The starting design is an antibody Fv that sits on Immunity protein 48 from Paenibacillus mainly through its heavy-chain loops CDR-H2 and CDR-H3. All structures and binding effects described here are computed predictions rather than measurements.

Target sequence: MEQLTEITEFADRLFDLIEIPFTETTELERQLIAAFSFGAVMAVAVRDDLDQPQTHALTIAMLMRTFQYSEHQAAAFAHDLIQATDRDHHPTMNAIIHRGINGHYEYVNEEMEDLRQNLLDILNLLSE

Starting design: VH: EVQLVQSGAEVKKPGSSVKVSCKASGGTFSDIAVSWVRQAPGQGLEWMGVIVSFAFFTDYAQKFQGRVTITADESTSTAYMELSSLRSEDTAVYYCARLKKIDRTLIIFYWGQGTLVTVSS VL: NFMLTQPHSVSESPGKTVTISCTRSSGSITSNSVQWYQQRPGSAPTTVIYRNSDRLSGVPDRFSGSIDSSSNSASLTISGLKTEDEADYYCQSSERGSEIMVFGGGTKLTVL

Folding the sequences together gives this model.
Amino acid sequence: MEQLTEITEFADRLFDLIEIPFTETTELERQLIAAFSFGAVMAVAVRDDLDQPQTHALTIAMLMRTFQYSEHQAAAFAHDLIQATDRDHHPTMNAIIHRGINGHYEYVNEEMEDLRQNLLDILNLLSE
Amino acid sequence: EVQLVQSGAEVKKPGSSVKVSCKASGGTFSDIAVSWVRQAPGQGLEWMGVIVSFAFFTDYAQKFQGRVTITADESTSTAYMELSSLRSEDTAVYYCARLKKIDRTLIIFYWGQGTLVTVSS
Amino acid sequence: NFMLTQPHSVSESPGKTVTISCTRSSGSITSNSVQWYQQRPGSAPTTVIYRNSDRLSGVPDRFSGSIDSSSNSASLTISGLKTEDEADYYCQSSERGSEIMVFGGGTKLTVL
């Protein structure tokens, strides 16, 4: 699937940009990066006119392939991410997803320093 | 200045449940993490669990898995800890603690005043 | 999982210096940061030291933290002891990459 390849290449690049290998991230960091990467799924879904089942399947595939979640974990997390597209349900997670939509734009246009800083802002949400 | 204000002391019977609240004032709660820590009389500090509400993240100490539920309400800046199937050894002061991130590590910066829960027959 | 072992109690006279140890049972003390908390009688704990040696705002300079990798331990040192320093002191750390917190058993400091 060309969309899955694009999304997983985007997500893999994020770890390179922040210079933290996947295996050295915490679970909280992984969830934030995954939510940001779901923004790219949304961007591709709009661009390619994917329906909701196609978007759901793409999200699960990304979570399993790049983020190493089990099928059960990926399905549960994908459900939560889709609910968070409603700002009233999850205001902060909704903002993270929208940052990821912009992150996909930055990626496609090779604005890698902007993309890096966009992601670092998400990872630093709890920072002093 | 951030203050954490916890609900008042409670007296409970064995087998019941308790739900302790922890409200932040003087800041936003939408981007914070909270740990719960208890202290039995004359004993040390014991970590119970953590919530990072915006990331769908909770984790619990193995000892409390299945009996503890930690939740948060971002609209009221309030975290909750519920402990079920209470026993006399659950008599303790229960603290909430606000976490901040320093160099990728979550650090306790602020402690609530504590909530005494007494479990007696 | 690991444990943090502290002496049960220490005592020292006003104006003197005391050191409270915190020894990690397995894995390296340097694998994650060490925090120190003070708890005065009847009060909630307060954070004194974080990231091994950094003082929280408002903590006097006479409080310092250090790491000794050869003994796999952390230490809290309080110089110029005052009677107000009489309290219980807890160290704390976590497994690397984990939000799980492990506390030491606590040390009662008496200032005579």

Numbering is sequential along each chain. Binder residues are always marked heavy or light, and unmarked residues belong to the target. In CDR-H2, heavy Phe54 rests against Leu32, Thr92, Ile96, Leu125 and Leu126, while heavy Phe56 meets Phe77, Asp80, His90 and Met93. In CDR-H3, heavy Lys101 and heavy Arg104 both form salt bridges with Glu29.

Should we expect light Gly97Asn to boost binding? Prediction: yes, a large boost is likely. The CDR-L3 glycine only brushes Thr26, whereas asparagine hydrogen-bonds to the Thr23 backbone and lies against Glu24. Light Glu99 also gains a bond to the Leu28 backbone. These polar anchors seem to outweigh some lost packing at Glu128, and this variant becomes the working design.

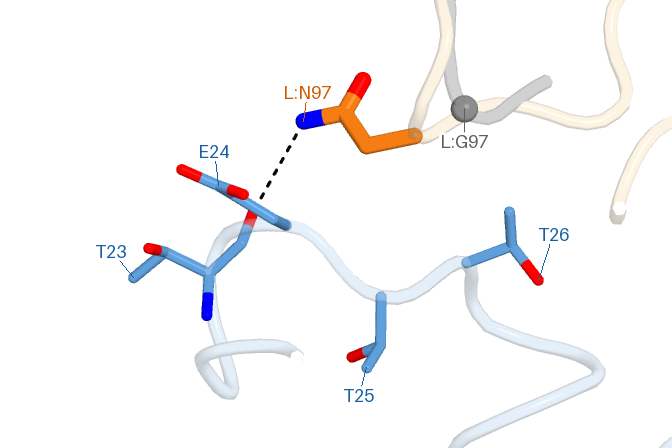
Light Gly97Asn beside Thr23, Glu24 and Thr26, with the old residue gray, the new one orange and the target's residues blue. Here and below, any dashes link polar atoms that lie close in one sampled model; the description keeps to bonds found in a majority of the models.

Is the binder improved by heavy Phe57His + heavy Arg104Tyr? Prediction: it appears not; binding worsens greatly. Histidine keeps the phenylalanine's contacts and adds a hydrogen bond to Gln31. Tyrosine, however, gives up the arginine's Glu29 salt bridge, Glu24 backbone bond and Ile20 packing. That looks the likelier cause, though the pair cannot be separated.

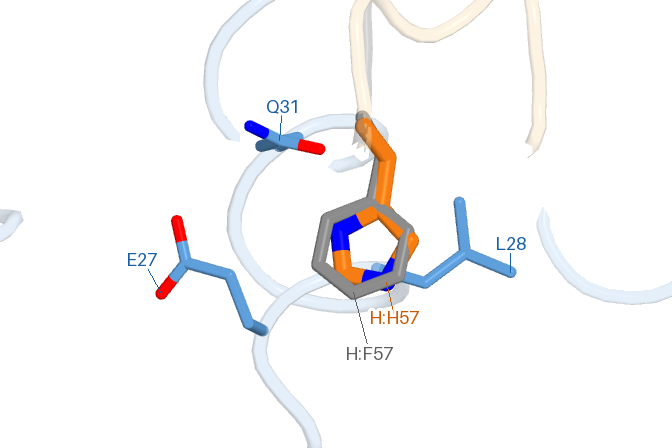
Heavy Phe57His with Glu27, Leu28 and Gln31.

Does the heavy Thr105Lys variant bind less well than the working design? Prediction: yes, less well. Neither residue holds a lasting target contact from this CDR-H3 position. Nearby heavy Lys101 loses its salt bridge to Glu29, which suggests an indirect effect through the loop.

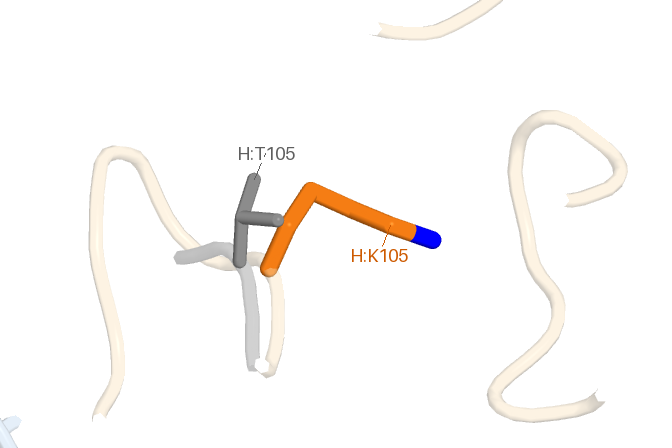
Heavy Thr105Lys, with no target residue close enough to show.

Is heavy Phe57Val + light Glu99Gln positive, negative or null for affinity? Prediction: negative, most likely. The smaller valine loses Glu27, although its backbone bonds to Gln31. Glutamine drops the glutamate's hydrogen bonds to Thr26 and the Leu28 backbone. Either mutation could be responsible.

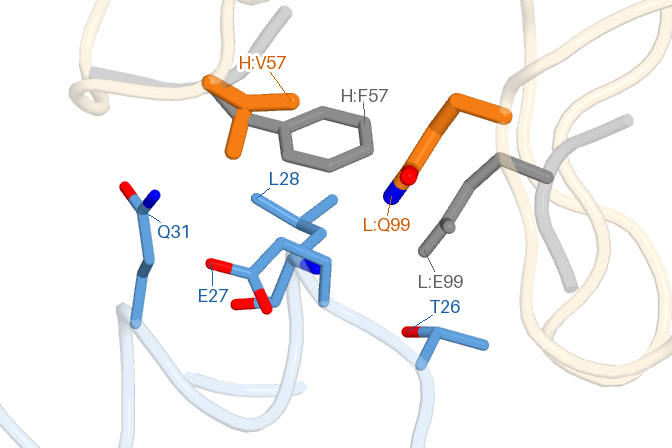
Heavy Phe57Val + light Glu99Gln with Thr26, Glu27, Leu28 and Gln31.

Should we expect light Glu99Leu to strengthen binding? Prediction: no, expect a steep decline. A leucine side chain cannot hydrogen-bond, so the links to Thr26 and the Leu28 backbone disappear, leaving a glancing touch on Glu27. This spot near the start of a target helix probably wants a hydrogen-bond acceptor.

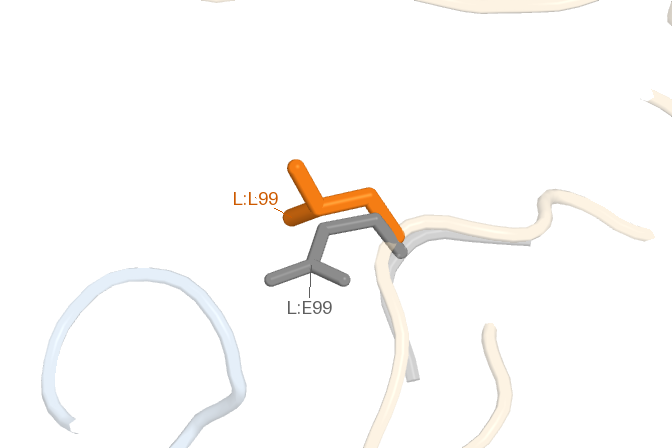
Light Glu99Leu, with the old binder laid onto the new pose.

Is the binder improved by heavy Phe56Tyr + heavy Arg104His? Prediction: it appears not; binding is far worse. The mutations alter both the ring lying against Phe77 and Met93 and the charge paired with Glu29. The variant cannot be placed reliably on the target, so its contacts offer no explanation.

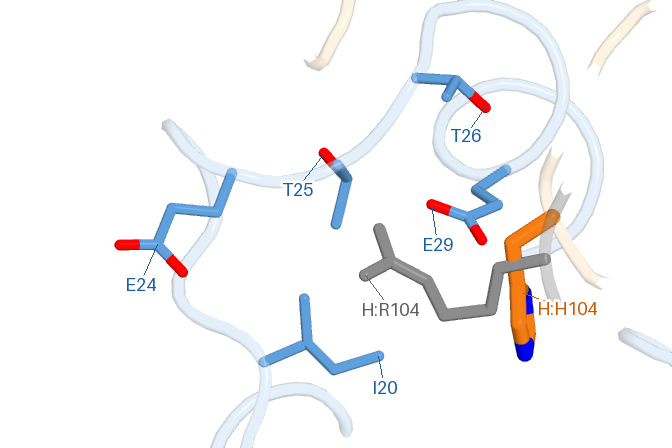
Heavy Arg104His with Ile20, Glu24 and Glu29.

Does the light Ser98Val variant bind less well than the working design? Prediction: yes, much less well. Serine only grazes Thr26, and valine makes no stable contact, but neighboring light Glu99 loses its bond to the Leu28 backbone. The branched side chain may disturb the shape of CDR-L3.

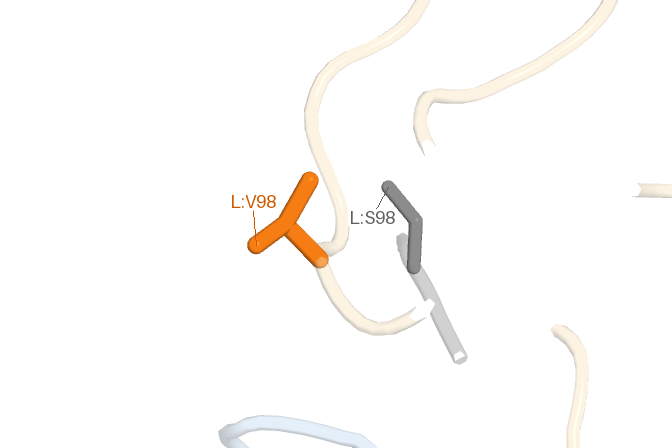
Light Ser98Val, with no target residue in range.

How does heavy Phe57Tyr + heavy Arg104Asn rate for affinity: positive, negative or null? Prediction: strongly negative, most likely. Tyrosine keeps Glu27 and Gln31 but loses Leu28. The short, neutral asparagine scarcely reaches Glu29 and replaces none of the arginine's bonds. Both losses may contribute.

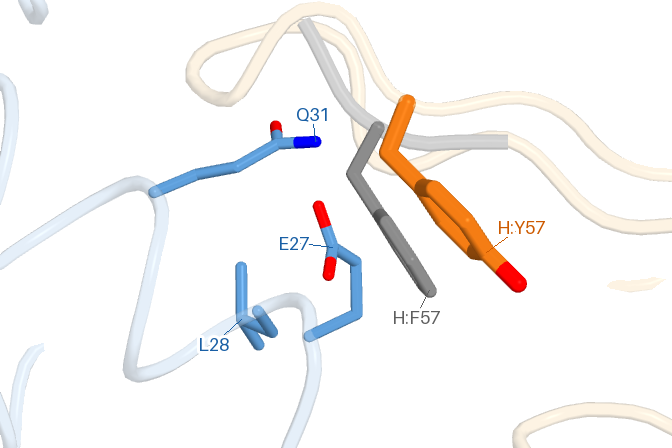
Heavy Phe57Tyr with Glu27, Leu28 and Gln31.

Should we expect heavy Leu106Val to boost binding? Prediction: no, expect a large decline. The CDR-H3 leucine leans on Leu28, which the shorter valine no longer holds. The binder shifts, gaining contacts with Phe77 and Met93 while shedding others with Leu125 and Leu126. Leucine's reach may help set the whole pose.

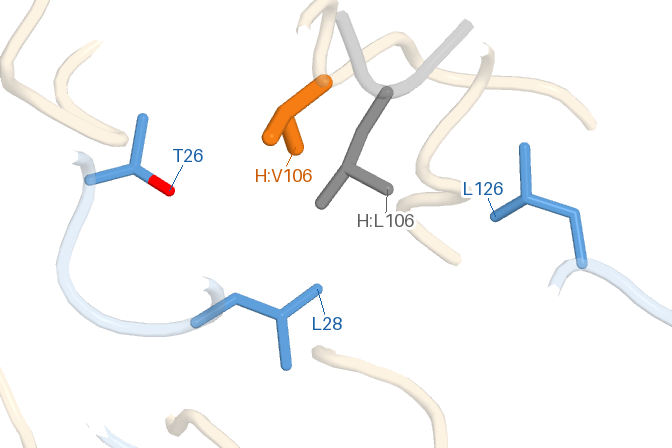
Heavy Leu106Val with Thr26, Leu28 and Leu126.

Is the binder improved by heavy Phe54Tyr? Prediction: it appears not; binding worsens. Tyrosine retains Thr92, Ile96, Leu125 and Leu126 and adds Leu32, so the contacts do not explain the decline. Perhaps its hydroxyl is costly to bury among mostly nonpolar neighbors.

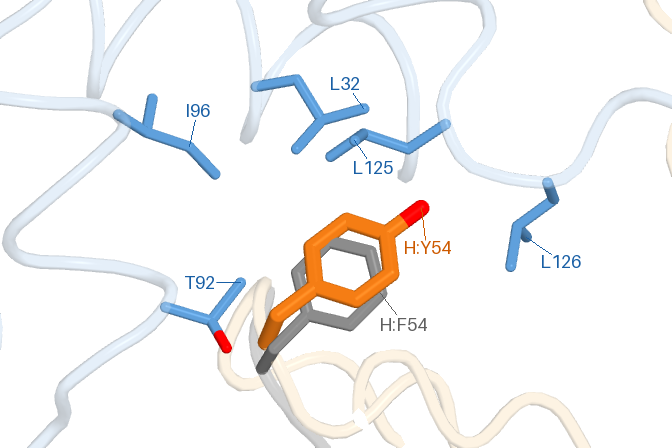
Heavy Phe54Tyr among Leu32, Thr92, Ile96, Leu125 and Leu126.

Does the light Glu99Tyr variant bind less well than the working design? Prediction: yes, less well. Tyrosine still hydrogen-bonds to Thr26 but trades the Leu28 backbone bond for packing, while heavy Phe57 and heavy Leu106 lose their hold on Leu28. Keeping a polar link may explain why it costs less than leucine does here.

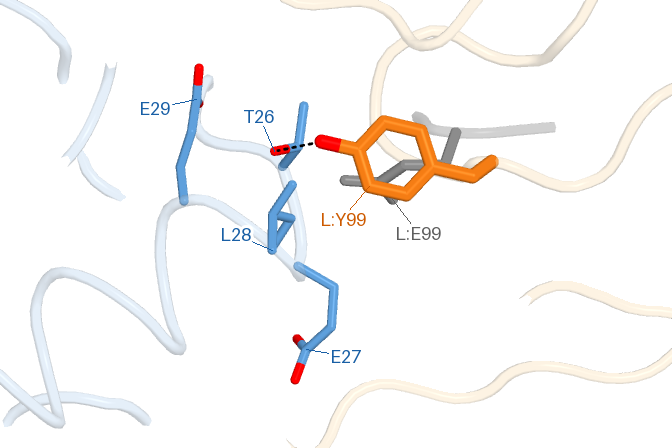
Light Glu99Tyr with Thr26, Glu27, Leu28 and Glu29.

Is heavy Ala55Gly positive, negative or null for affinity? Prediction: negative, most likely. Removing the methyl group removes a contact with Leu32, and adjacent heavy Phe54 lets go of Leu125 and Leu126. Glycine's flexibility may also loosen CDR-H2.

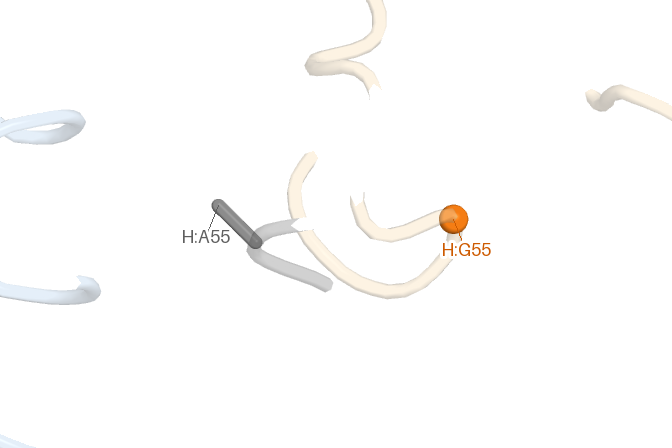
Heavy Ala55Gly, with the old binder laid onto the new pose.

Should we expect heavy Asp31Leu + light Ile100Arg to boost binding? Prediction: yes, a large boost is likely. In CDR-H1, the aspartate's hydrogen bond to Thr92 gives way to leucine packing against Thr92, Leu125 and Leu126, a plausible match for this greasy patch. The backbones of heavy Ala55 and heavy Phe56 gain bonds to Gln31, though heavy Lys100 loses its salt bridge to Glu128. Light position 100 has no lasting contact before or after, but neither mutation is tested alone, so the credit stays with the pair. Both join the working design.

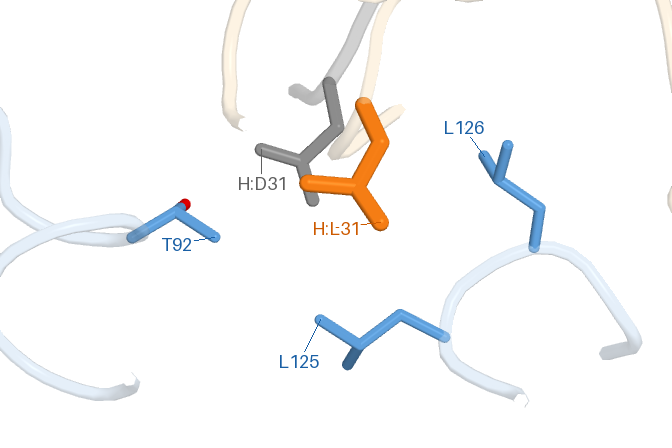
Heavy Asp31Leu with Thr92, Leu125 and Leu126.

Is this binder improved by heavy Arg104Thr? Prediction: it appears not; binding worsens sharply. Threonine keeps none of the contacts with Ile20, Glu24 and Glu29. This round isolates the position and suggests that arginine's length and positive charge matter in their own right.

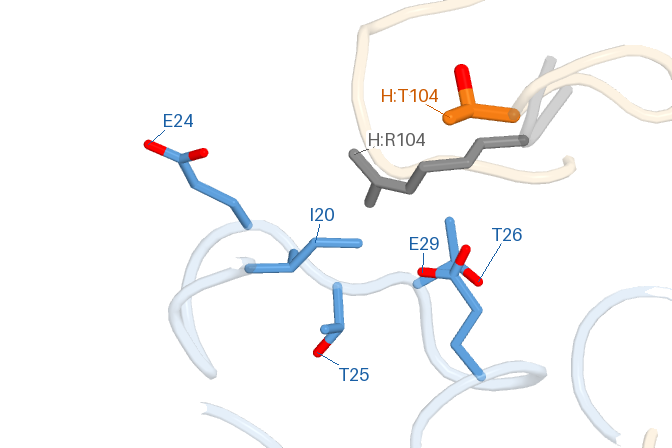
Heavy Arg104Thr with Ile20, Glu24 and Glu29.

Does the heavy Phe54Leu variant bind less well than the working design? Prediction: yes, far less well. Leucine picks up Leu32 but loses Ile96 and Leu126, and heavy Ala55 parts from Gln31 and Leu32. Being hydrophobic is apparently not enough without the ring's size and shape.

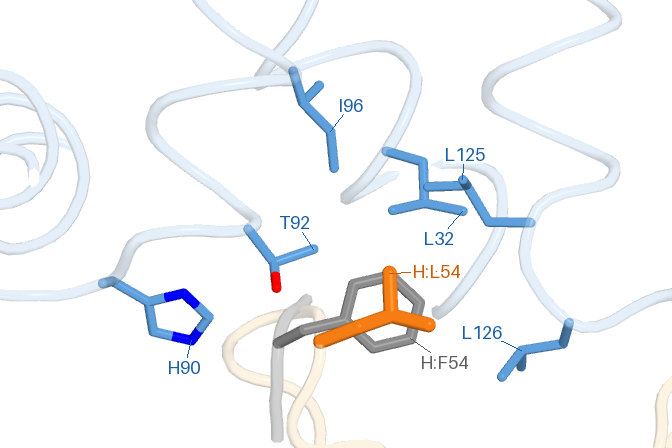
Heavy Phe54Leu among Leu32, Thr92, Ile96, Leu125 and Leu126.

On the present working design, is heavy Thr105Lys positive, negative or null for affinity? Prediction: positive, most likely. Again neither residue settles against the target, but this time light Arg96 gains a salt bridge with Glu24. The effect seems indirect and dependent on background, since the same mutation fared worse before heavy Asp31Leu + light Ile100Arg. The lysine is carried forward.

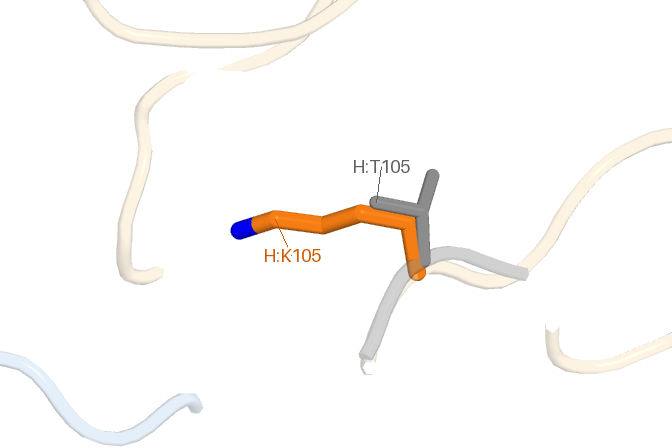
Heavy Thr105Lys, with no target residue near enough to draw.

Should we expect heavy Phe54Met to boost binding? Prediction: no, expect a large decline. Methionine keeps Thr92, Leu125 and Leu126 and adds Leu32, but like leucine it misses Ile96, and heavy Ala55 again loses Gln31 and Leu32. A flexible chain seems a poor substitute for the rigid ring.

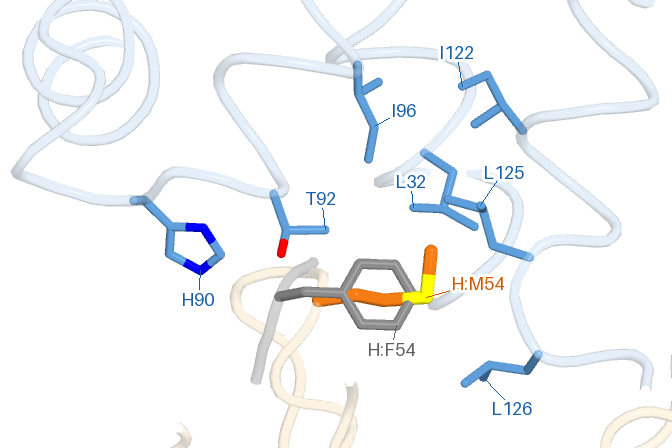
Heavy Phe54Met among Leu32, Thr92, Ile96, Leu125 and Leu126.

The best design of the series carries light Gly97Asn + heavy Asp31Leu + light Ile100Arg + heavy Thr105Lys. It is predicted to bind far better than the start, with a confidently modelled interface.

Final design: VH: EVQLVQSGAEVKKPGSSVKVSCKASGGTFSLIAVSWVRQAPGQGLEWMGVIVSFAFFTDYAQKFQGRVTITADESTSTAYMELSSLRSEDTAVYYCARLKKIDRKLIIFYWGQGTLVTVSS VL: NFMLTQPHSVSESPGKTVTISCTRSSGSITSNSVQWYQQRPGSAPTTVIYRNSDRLSGVPDRFSGSIDSSSNSASLTISGLKTEDEADYYCQSSERNSERMVFGGGTKLTVL

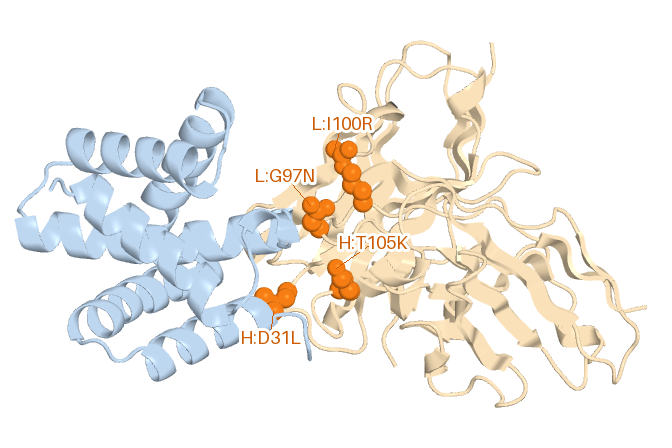
The final complex, with the target pale blue, the binder pale orange and the side chains that differ from the start as orange spheres.

What, then, does this target want from a binder? On its hydrophobic surface, the predictions favor a plain aromatic ring at heavy position 54, where phenylalanine outranks tyrosine, leucine and methionine. Around it, heavy Ala55 meets Leu32, heavy Leu106 reaches Leu28, and heavy Leu31, favored together with light Arg100, covers Leu125 and Leu126. Heavy Phe56 and heavy Phe57 add aromatic packing, though each was changed only alongside another mutation.

Along the polar stretch from Thr23 to Glu29, the predictions favor the long, positive heavy Arg104 and the hydrogen-bonding light Asn97 and light Glu99, with the small light Ser98 between those two. They argue against shortening the packing side chains, adding a hydroxyl to heavy Phe54, or replacing these polar anchors. Residues with little direct contact also deserve care: heavy Lys105 is favored in only one of the two backgrounds tried, so it is best judged within the design that will carry it.